Shaping a nanobody against a DUF4176 domain-containing protein

This site poses a problem of mixed chemistry. On the target, a DUF4176 domain-containing protein from Eubacteriales, strands bearing leucines and phenylalanines lie beside loops rich in lysine and acidic residues. A binder has to cover the greasy side chains while accommodating the charges next to them. Nothing here was measured: every structure and every effect on binding is a computed prediction.

Target sequence: MVKYLPIGTIVLLKNTKKRLMIYGRKETHLESKQVFDYIGCLFPEGYIDDDFVFFFNEDQIGKVTHMGLNDPEDEAFISEYLNTDNAAAFK

Starting nanobody: EVQLVESGGGLVQPGGSLRLSCAASGFTVRRRAVAWFRQAPGKEREGVSGIYPALEYTYYADSVKGRFTISSDNAKNTVYLQMNSLRPEDTAVYYCARSRPNIFGLLREEDMDYWGKGTLVTVSS

In silico complex, binder last:
Amino acid sequence: MVKYLPIGTIVLLKNTKKRLMIYGRKETHLESKQVFDYIGCLFPEGYIDDDFVFFFNEDQIGKVTHMGLNDPEDEAFISEYLNTDNAAAFK
Amino acid sequence: EVQLVESGGGLVQPGGSLRLSCAASGFTVRRRAVAWFRQAPGKEREGVSGIYPALEYTYYADSVKGRFTISSDNAKNTVYLQMNSLRPEDTAVYYCARSRPNIFGLLREEDMDYWGKGTLVTVSS
């Protein structure tokens, strides 16, 4: 089991052929009120508009094609905000 | 205003084929996940197939894999379900549904924000 992938990680979701880049983690999809592990945008396009932003969970990832930067600052963020019930406090 | 209008249902013999259409207005099918669900008499509504063109995603329930094909025509803003080798157990009202924005998954019923009125498919000798 992979503990929160770094920002900038590039993935293919199961049964898809378009790569996504992770740019958010542990985010609430406001309309459905569900908390998702990740938000991604299309790679290499990046942000286009709000219709091309995709919420998904770890179990939907089929392949990681590039791992983003994970350094001590990222580890501290994961520990303090993502692995606790305190995720909303950062926002 | 969002609308989803299903058509193409009818009576067909086992082994036959039908093509269902879901004409969409008020949104662009390319930008959303669109799914077909069905409900047989006395049964819960179940997911059949889904498409998300922006992600090049298609999904099929195991019971229809190899027999049904989902597709979209972005110019006509329409999603199709080609149903081949139909069986009596495929008898149901078929519904087209649009997902809530920005989510990806197996196109579960709780993920849908708009539904068509349905089209009846009867597979009977």

Residues are numbered sequentially along each chain, not by an antibody scheme. Swaps are always in the binder, whose binding loops are CDR1, CDR2 and CDR3. Each trial is made on, and compared with, the parent sequence, meaning the best design so far.

Trial 1. What is the binding outcome of R31T?

Result: Predicted binding improves, and R31T enters the parent sequence. In CDR1, arginine forms salt bridges with the target's D49 and D51. Threonine gives these up but still rests against the target's D51 and F52. Binder R30 replaces A54 against that F52, and binder E56 gains a backbone hydrogen bond to target K17. A compact residue may let the loops settle better.

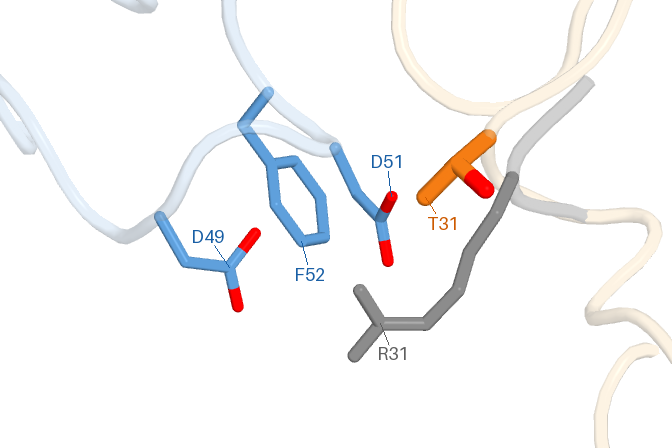
R31T beside target D49, D51 and F52, with the old side chain gray, the new one orange and target residues blue. Dashes in these pictures mark polar contacts in a single prediction; the text goes by what most predictions agree on, which may be fewer bonds.

Trial 2. Is binding gained or reduced with Y57L and T58Q?

Result: Greatly reduced, in the model. Y57 of CDR2 lies along the target's N15 and T16, whereas leucine turns to target K18. Position 58 only grazes target N15 either way. Binder L55 also loses its contact with target T16 and its backbone bond to K17, suggesting that the pair unsettles CDR2.

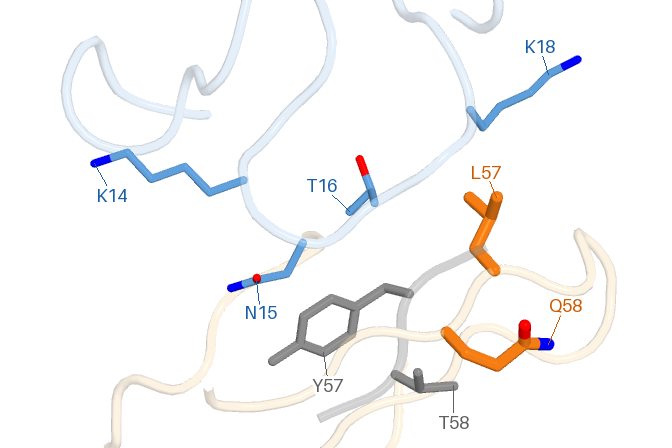
Y57L and T58Q near target K14, N15, T16 and K18.

Trial 3. Do Y52S and L55M make a stronger binder, a weaker one, or no change?

Result: A much weaker predicted binder. In the parent, both CDR2 residues touch the target's F54, and L55 also meets its T16 and L20 and bonds to the backbone of K17 and K18. The variant cannot be placed reliably on the target. Lost hydrophobic cover is a plausible cause, though the two swaps cannot be separated.

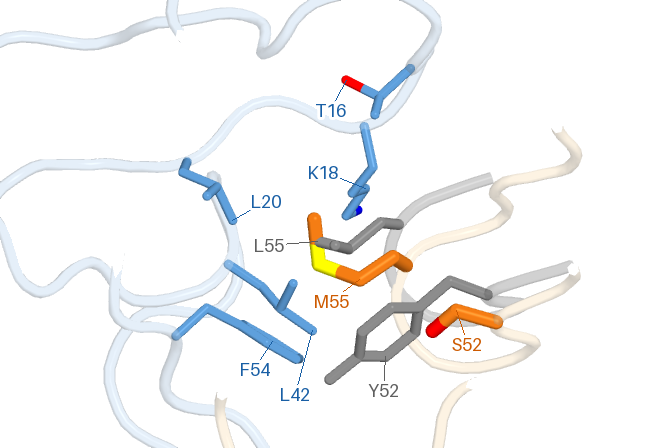
Y52S and L55M with target T16, K18, L20, L42 and F54.

Trial 4. Is T31Y a help, a hindrance, or neither?

Result: A large predicted hindrance. Tyrosine keeps the target's F52 but leaves D51, while binder R30 and E56 lose the contacts they gained in trial 1. This fits the idea that a bulky side chain sits poorly against this acidic loop.

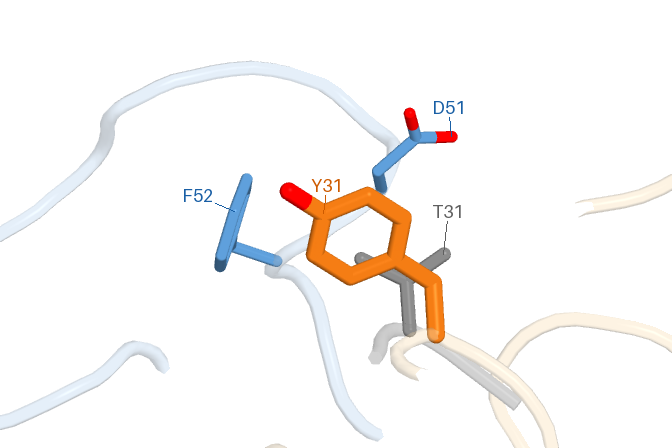
T31Y beside target D51 and F52.

Trial 5. With R100D, I103V and L107V, would the binder hold on more firmly?

Result: No, it is predicted to hold less firmly. In CDR3, R100 forms a salt bridge with the target's E31, while aspartate merely brushes S32 and may be repelled by that glutamate. Position 103 slips off the target's H29 and F36, and binder N102 loses its hydrogen bond to target V53. Position 107 makes no lasting contact in either form.

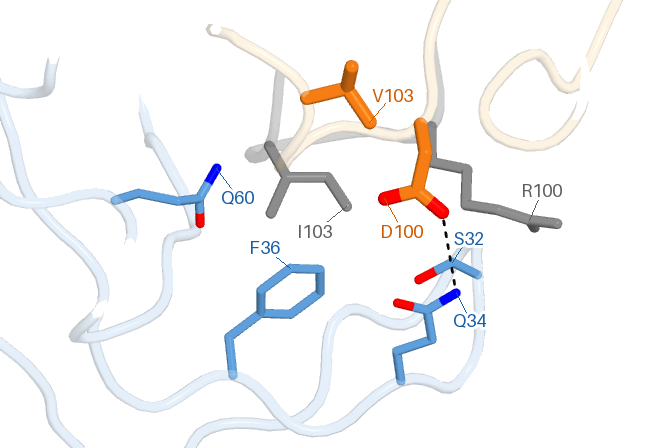
I103V and R100D near target S32, Q34, F36 and Q60, with the old binder laid onto the new pose.

Trial 6. How would you characterise binding after E56F and R100A?

Result: Severely impaired, by prediction. E56 lies against the target's K17 and bonds to its backbone, but phenylalanine only skims that loop. Alanine at 100 cannot form the salt bridge to target E31, and binder L55 loses its backbone bond to target K18. CDR2 and CDR3 both loosen, so neither swap can be singled out.

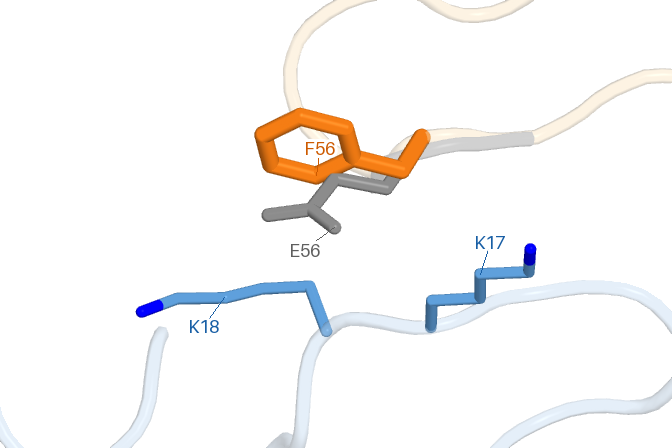
E56F beside target K17 and K18.

Trial 7. Do Y52L, I103V and E109P add to binding or take from it?

Result: They add to predicted binding, and all three are carried forward. Leucine keeps the contact with the target's F54, valine keeps its H29 and F36, and CDR3 position 109 stays clear of the target. Binder E56 even loses its backbone bond to target K17, so the contacts do not explain the gain. Proline might stiffen the loop, but no variant tests it alone.

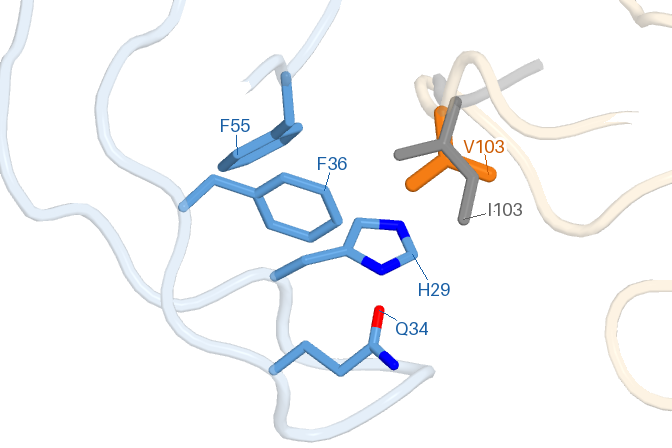
I103V among target H29, Q34, F36 and F55.

Trial 8. Where do L52I and P101Y belong: stronger, weaker, or unchanged?

Result: Far weaker in the model. Isoleucine, branched closer to the backbone than leucine, hardly reaches the target's F54. Tyrosine at 101 meets the target's H29 and S32 but lacks proline's backbone hydrogen bond to H29 and its contact with E31. Binder F104 gains contact with target Q60, yet N102 no longer nestles against target V53 and F55.

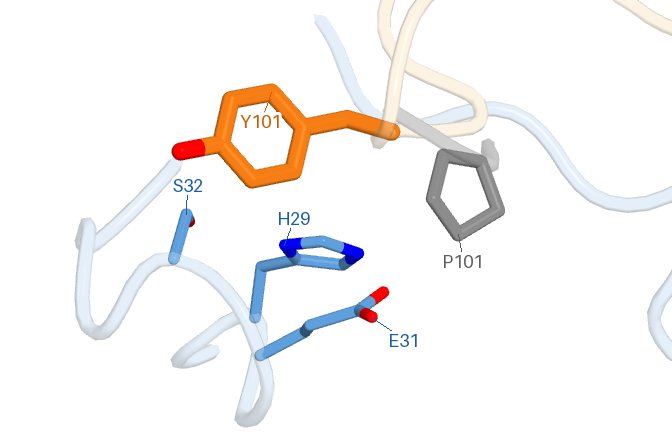
P101Y with target H29, E31 and S32.

Trial 9. What is your verdict on A33L?

Result: A predicted hindrance. Neither residue at this CDR1 position touches the target steadily, yet the binder shifts. New contacts appear, including a salt bridge from binder R98 to target E31, but L52 leaves target F54 and P101 loses its bond to target H29. The larger side chain probably crowds the binder's own loops.

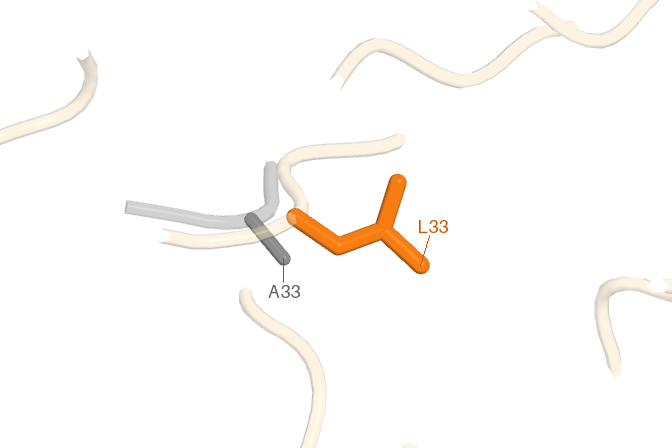
A33L, with no target residue close enough to be drawn.

Trial 10. Would L55F, F104L and D113S give a firmer grip?

Result: No, the expected grip is far looser, and no dependable pose emerges. In the parent, L55 fits among the target's T16, L20 and F54, while F104 in CDR3 covers its L13 and T16. Reshaping both hydrophobic contacts may be too much. Removing D113's negative charge from near target E31 does not rescue the combination.

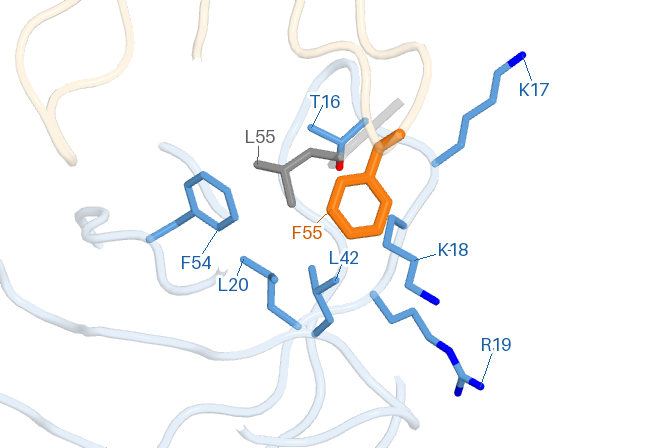
L55F, laid onto the earlier design's pose, with target T16, K17, K18, R19, L20, L42 and F54.

Trial 11. What happens to binding with T31I and V103L?

Result: Predicted binding is badly impaired. Position 31 still touches the target's D51 and F52, and position 103 its H29 and F36, so the contacts leave the drop unexplained. Both side chains grow, and one or both may fit less comfortably.

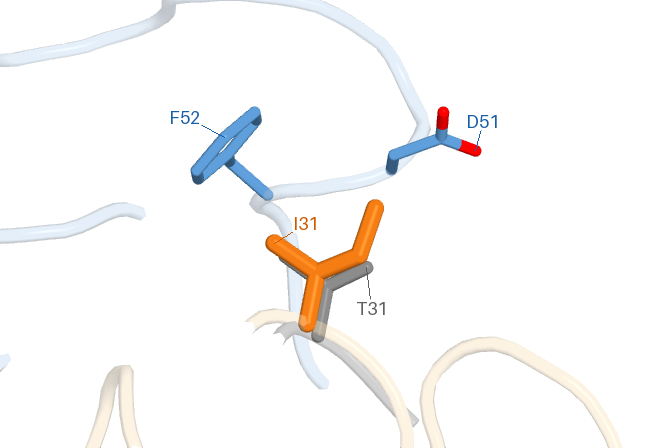
T31I beside target D51 and F52.

Trial 12. Is binding gained or lost with A54L and E56L?

Result: Gained, in the model, and both swaps join the parent sequence. Alanine at 54 scarcely reaches the target, whereas leucine lies against its L42, F52 and F54. L56 stays on target K17, whose long carbon chain can suit a nonpolar neighbour. Binder L55 trades target L20 for K18, and T31 leaves target D51. Filling the hydrophobic patch is the likeliest benefit, though the swaps are only tested together.

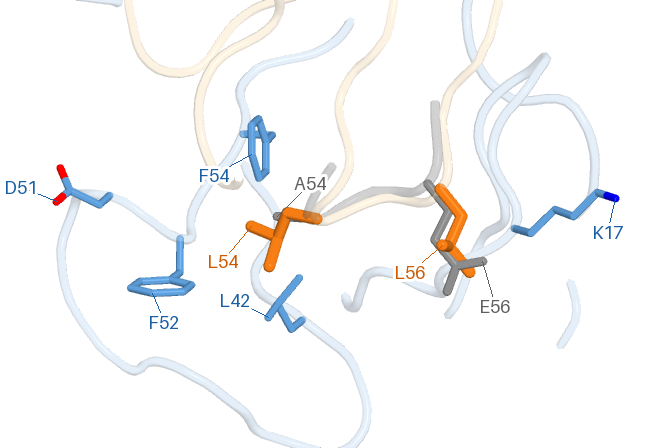
A54L and E56L with target K17, L42, D51, F52 and F54.

Trial 13. Do L52Y, L55M and V103L strengthen binding, weaken it, or leave it alone?

Result: They weaken predicted binding greatly. Y52 and L103 keep their predecessors' partners. M55 retains the backbone bonds and reaches the target's L20 and L42, but leaves T16, while binder L54 loses target F54. The reshaped neighbours may be crowding L54 out of position.

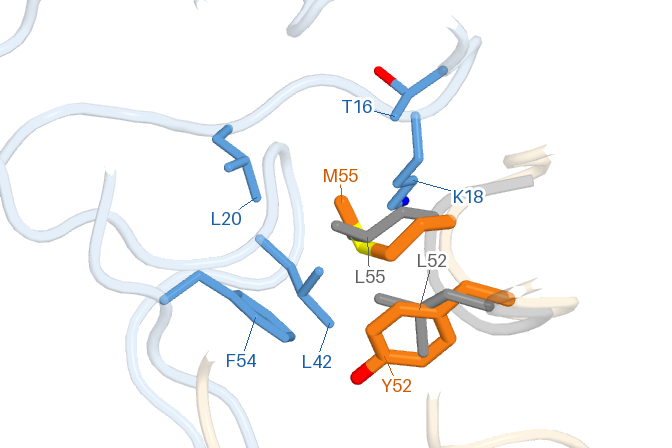
L55M and L52Y with target T16, K18, L20, L42 and F54.

Trial 14. Do Y57F, R100L and N102G help or hinder?

Result: Neither, really: predicted binding is about the same, and the parent sequence stays. F57 still lies along the target's N15 and T16. L100 exchanges the salt bridge for contact with the target's H29 and S32, and binder D113 is no longer close to target E31. G102 loses the hydrogen bonds to target D50 and V53 but keeps the backbone bond to F55. Those lost polar links appear dispensable here, though gains may be offsetting losses.

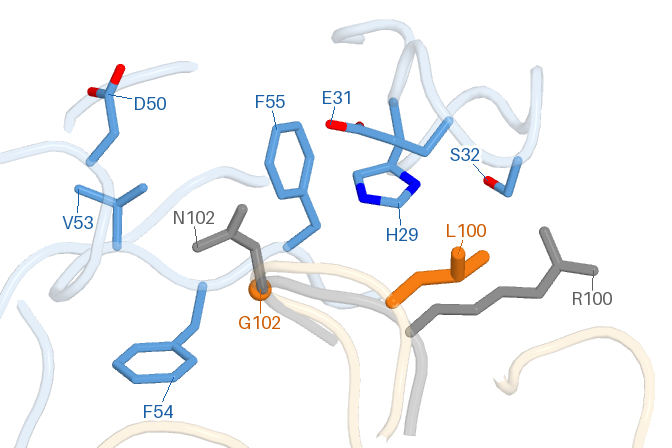
N102G and R100L with target H29, E31, S32, D50, V53, F54 and F55.

Trial 15. Would Y57Q make the binder hold more tightly?

Result: No, much less tightly, by prediction. Glutamine still touches the target's N15 and T16, but binder T58 loses its backbone hydrogen bond to N15. Taken with the leucine and phenylalanine variants, this suggests that a flat aromatic ring at 57 steadies CDR2 against the target loop.

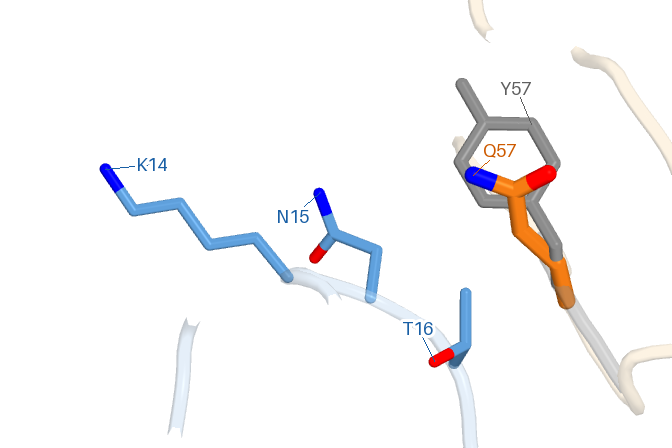
Y57Q beside target K14, N15 and T16.

Trial 16. Characterise the effect of T31K, L54Q and R100D on binding.

Result: Heavily impaired in the model, which finds no convincing placement. In the parent, T31 touches the target's F52, L54 covers its L42, F52 and F54, and R100 pairs with its E31. The swaps bring length to 31, polarity to a greasy patch and an acid near an acid, any of which could contribute.

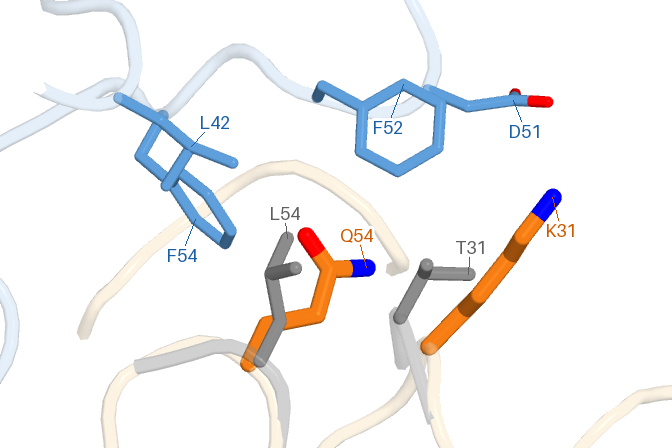
L54Q and T31K with target L42, D51, F52 and F54.

Trial 17. Does binding rise or fall with L52Y, L56Y and R100N?

Result: Predicted binding falls steeply. The tyrosines keep the target's F54 and K17 respectively, but asparagine loses the salt bridge to its E31. Binder L55 and T58 lose backbone bonds to target K18 and N15. As in trial 13, binder L54 leaves target F54, hinting that tyrosine at 52 competes with it for space.

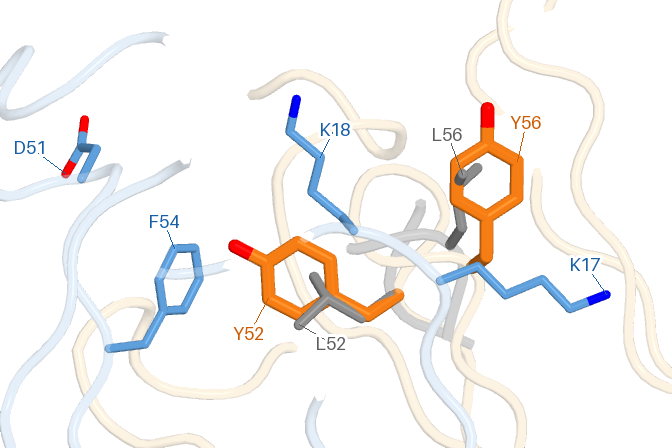
L56Y and L52Y with target K17, K18, D51 and F54.

Trial 18. Stronger, weaker, or no change: which describes L52G, L54G and L56Y?

Result: A far weaker predicted binder. The glycines strip away the side chains covering the target's F54, and the pose moves. Y56 leaves target K17 for L42, E45, I48 and F52, while binder P53 meets target F52 and F54. Binder L55 loses target T16 and its backbone bond to K17. The new contacts apparently cannot replace the leucine cluster.

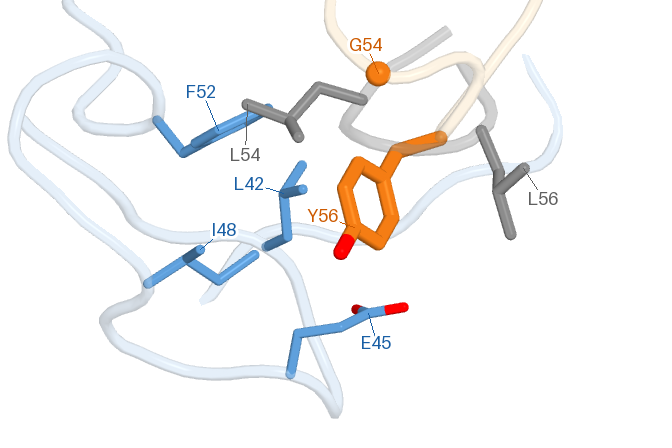
L56Y and L54G near target L42, E45, I48 and F52, with the old binder laid onto the new pose.

The best design is the one from trial 12, carrying R31T, Y52L, A54L, E56L, I103V and E109P. Its predicted binding is far better than the starting nanobody's, and its interface is modelled with confidence.

Final sequence: EVQLVESGGGLVQPGGSLRLSCAASGFTVRTRAVAWFRQAPGKEREGVSGILPLLLYTYYADSVKGRFTISSDNAKNTVYLQMNSLRPEDTAVYYCARSRPNVFGLLRPEDMDYWGKGTLVTVSS

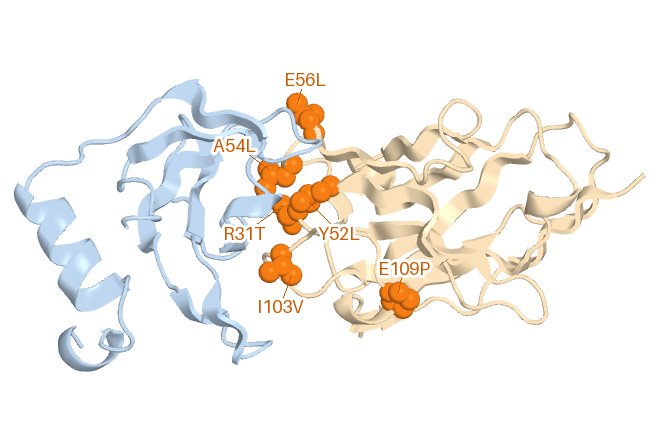
The whole final complex, with the target pale blue, the binder pale orange and side chains that differ from the start as orange spheres.

For this target, the predictions favor a leucine-rich CDR2. Binder L52 and L54 cover the patch formed by the target's L42, F52 and F54, while L55 and L56 lie along its T16 to K18 loop. An aromatic ring at 57 appears to support the backbone bond from binder T58 to target N15. In CDR1, the predictions favor compact threonine at 31, even over an arginine that forms salt bridges, and alanine over leucine at 33.

In CDR3, the favored design keeps P101 bonded to target H29, V103 against target H29 and F36, F104 over target L13, T16 and F54, and the backbone at 102 bonded to target F55. Position 100 carries arginine, though leucine is tolerated in one combination.

The predictions argue against bulk at 31 or 33 and glutamine at 57. Less certainly, since these swaps come only in groups, they also disfavor an acid at 100, leucine at 103, replacing L55, and glycine or polar residues on the hydrophobic patch.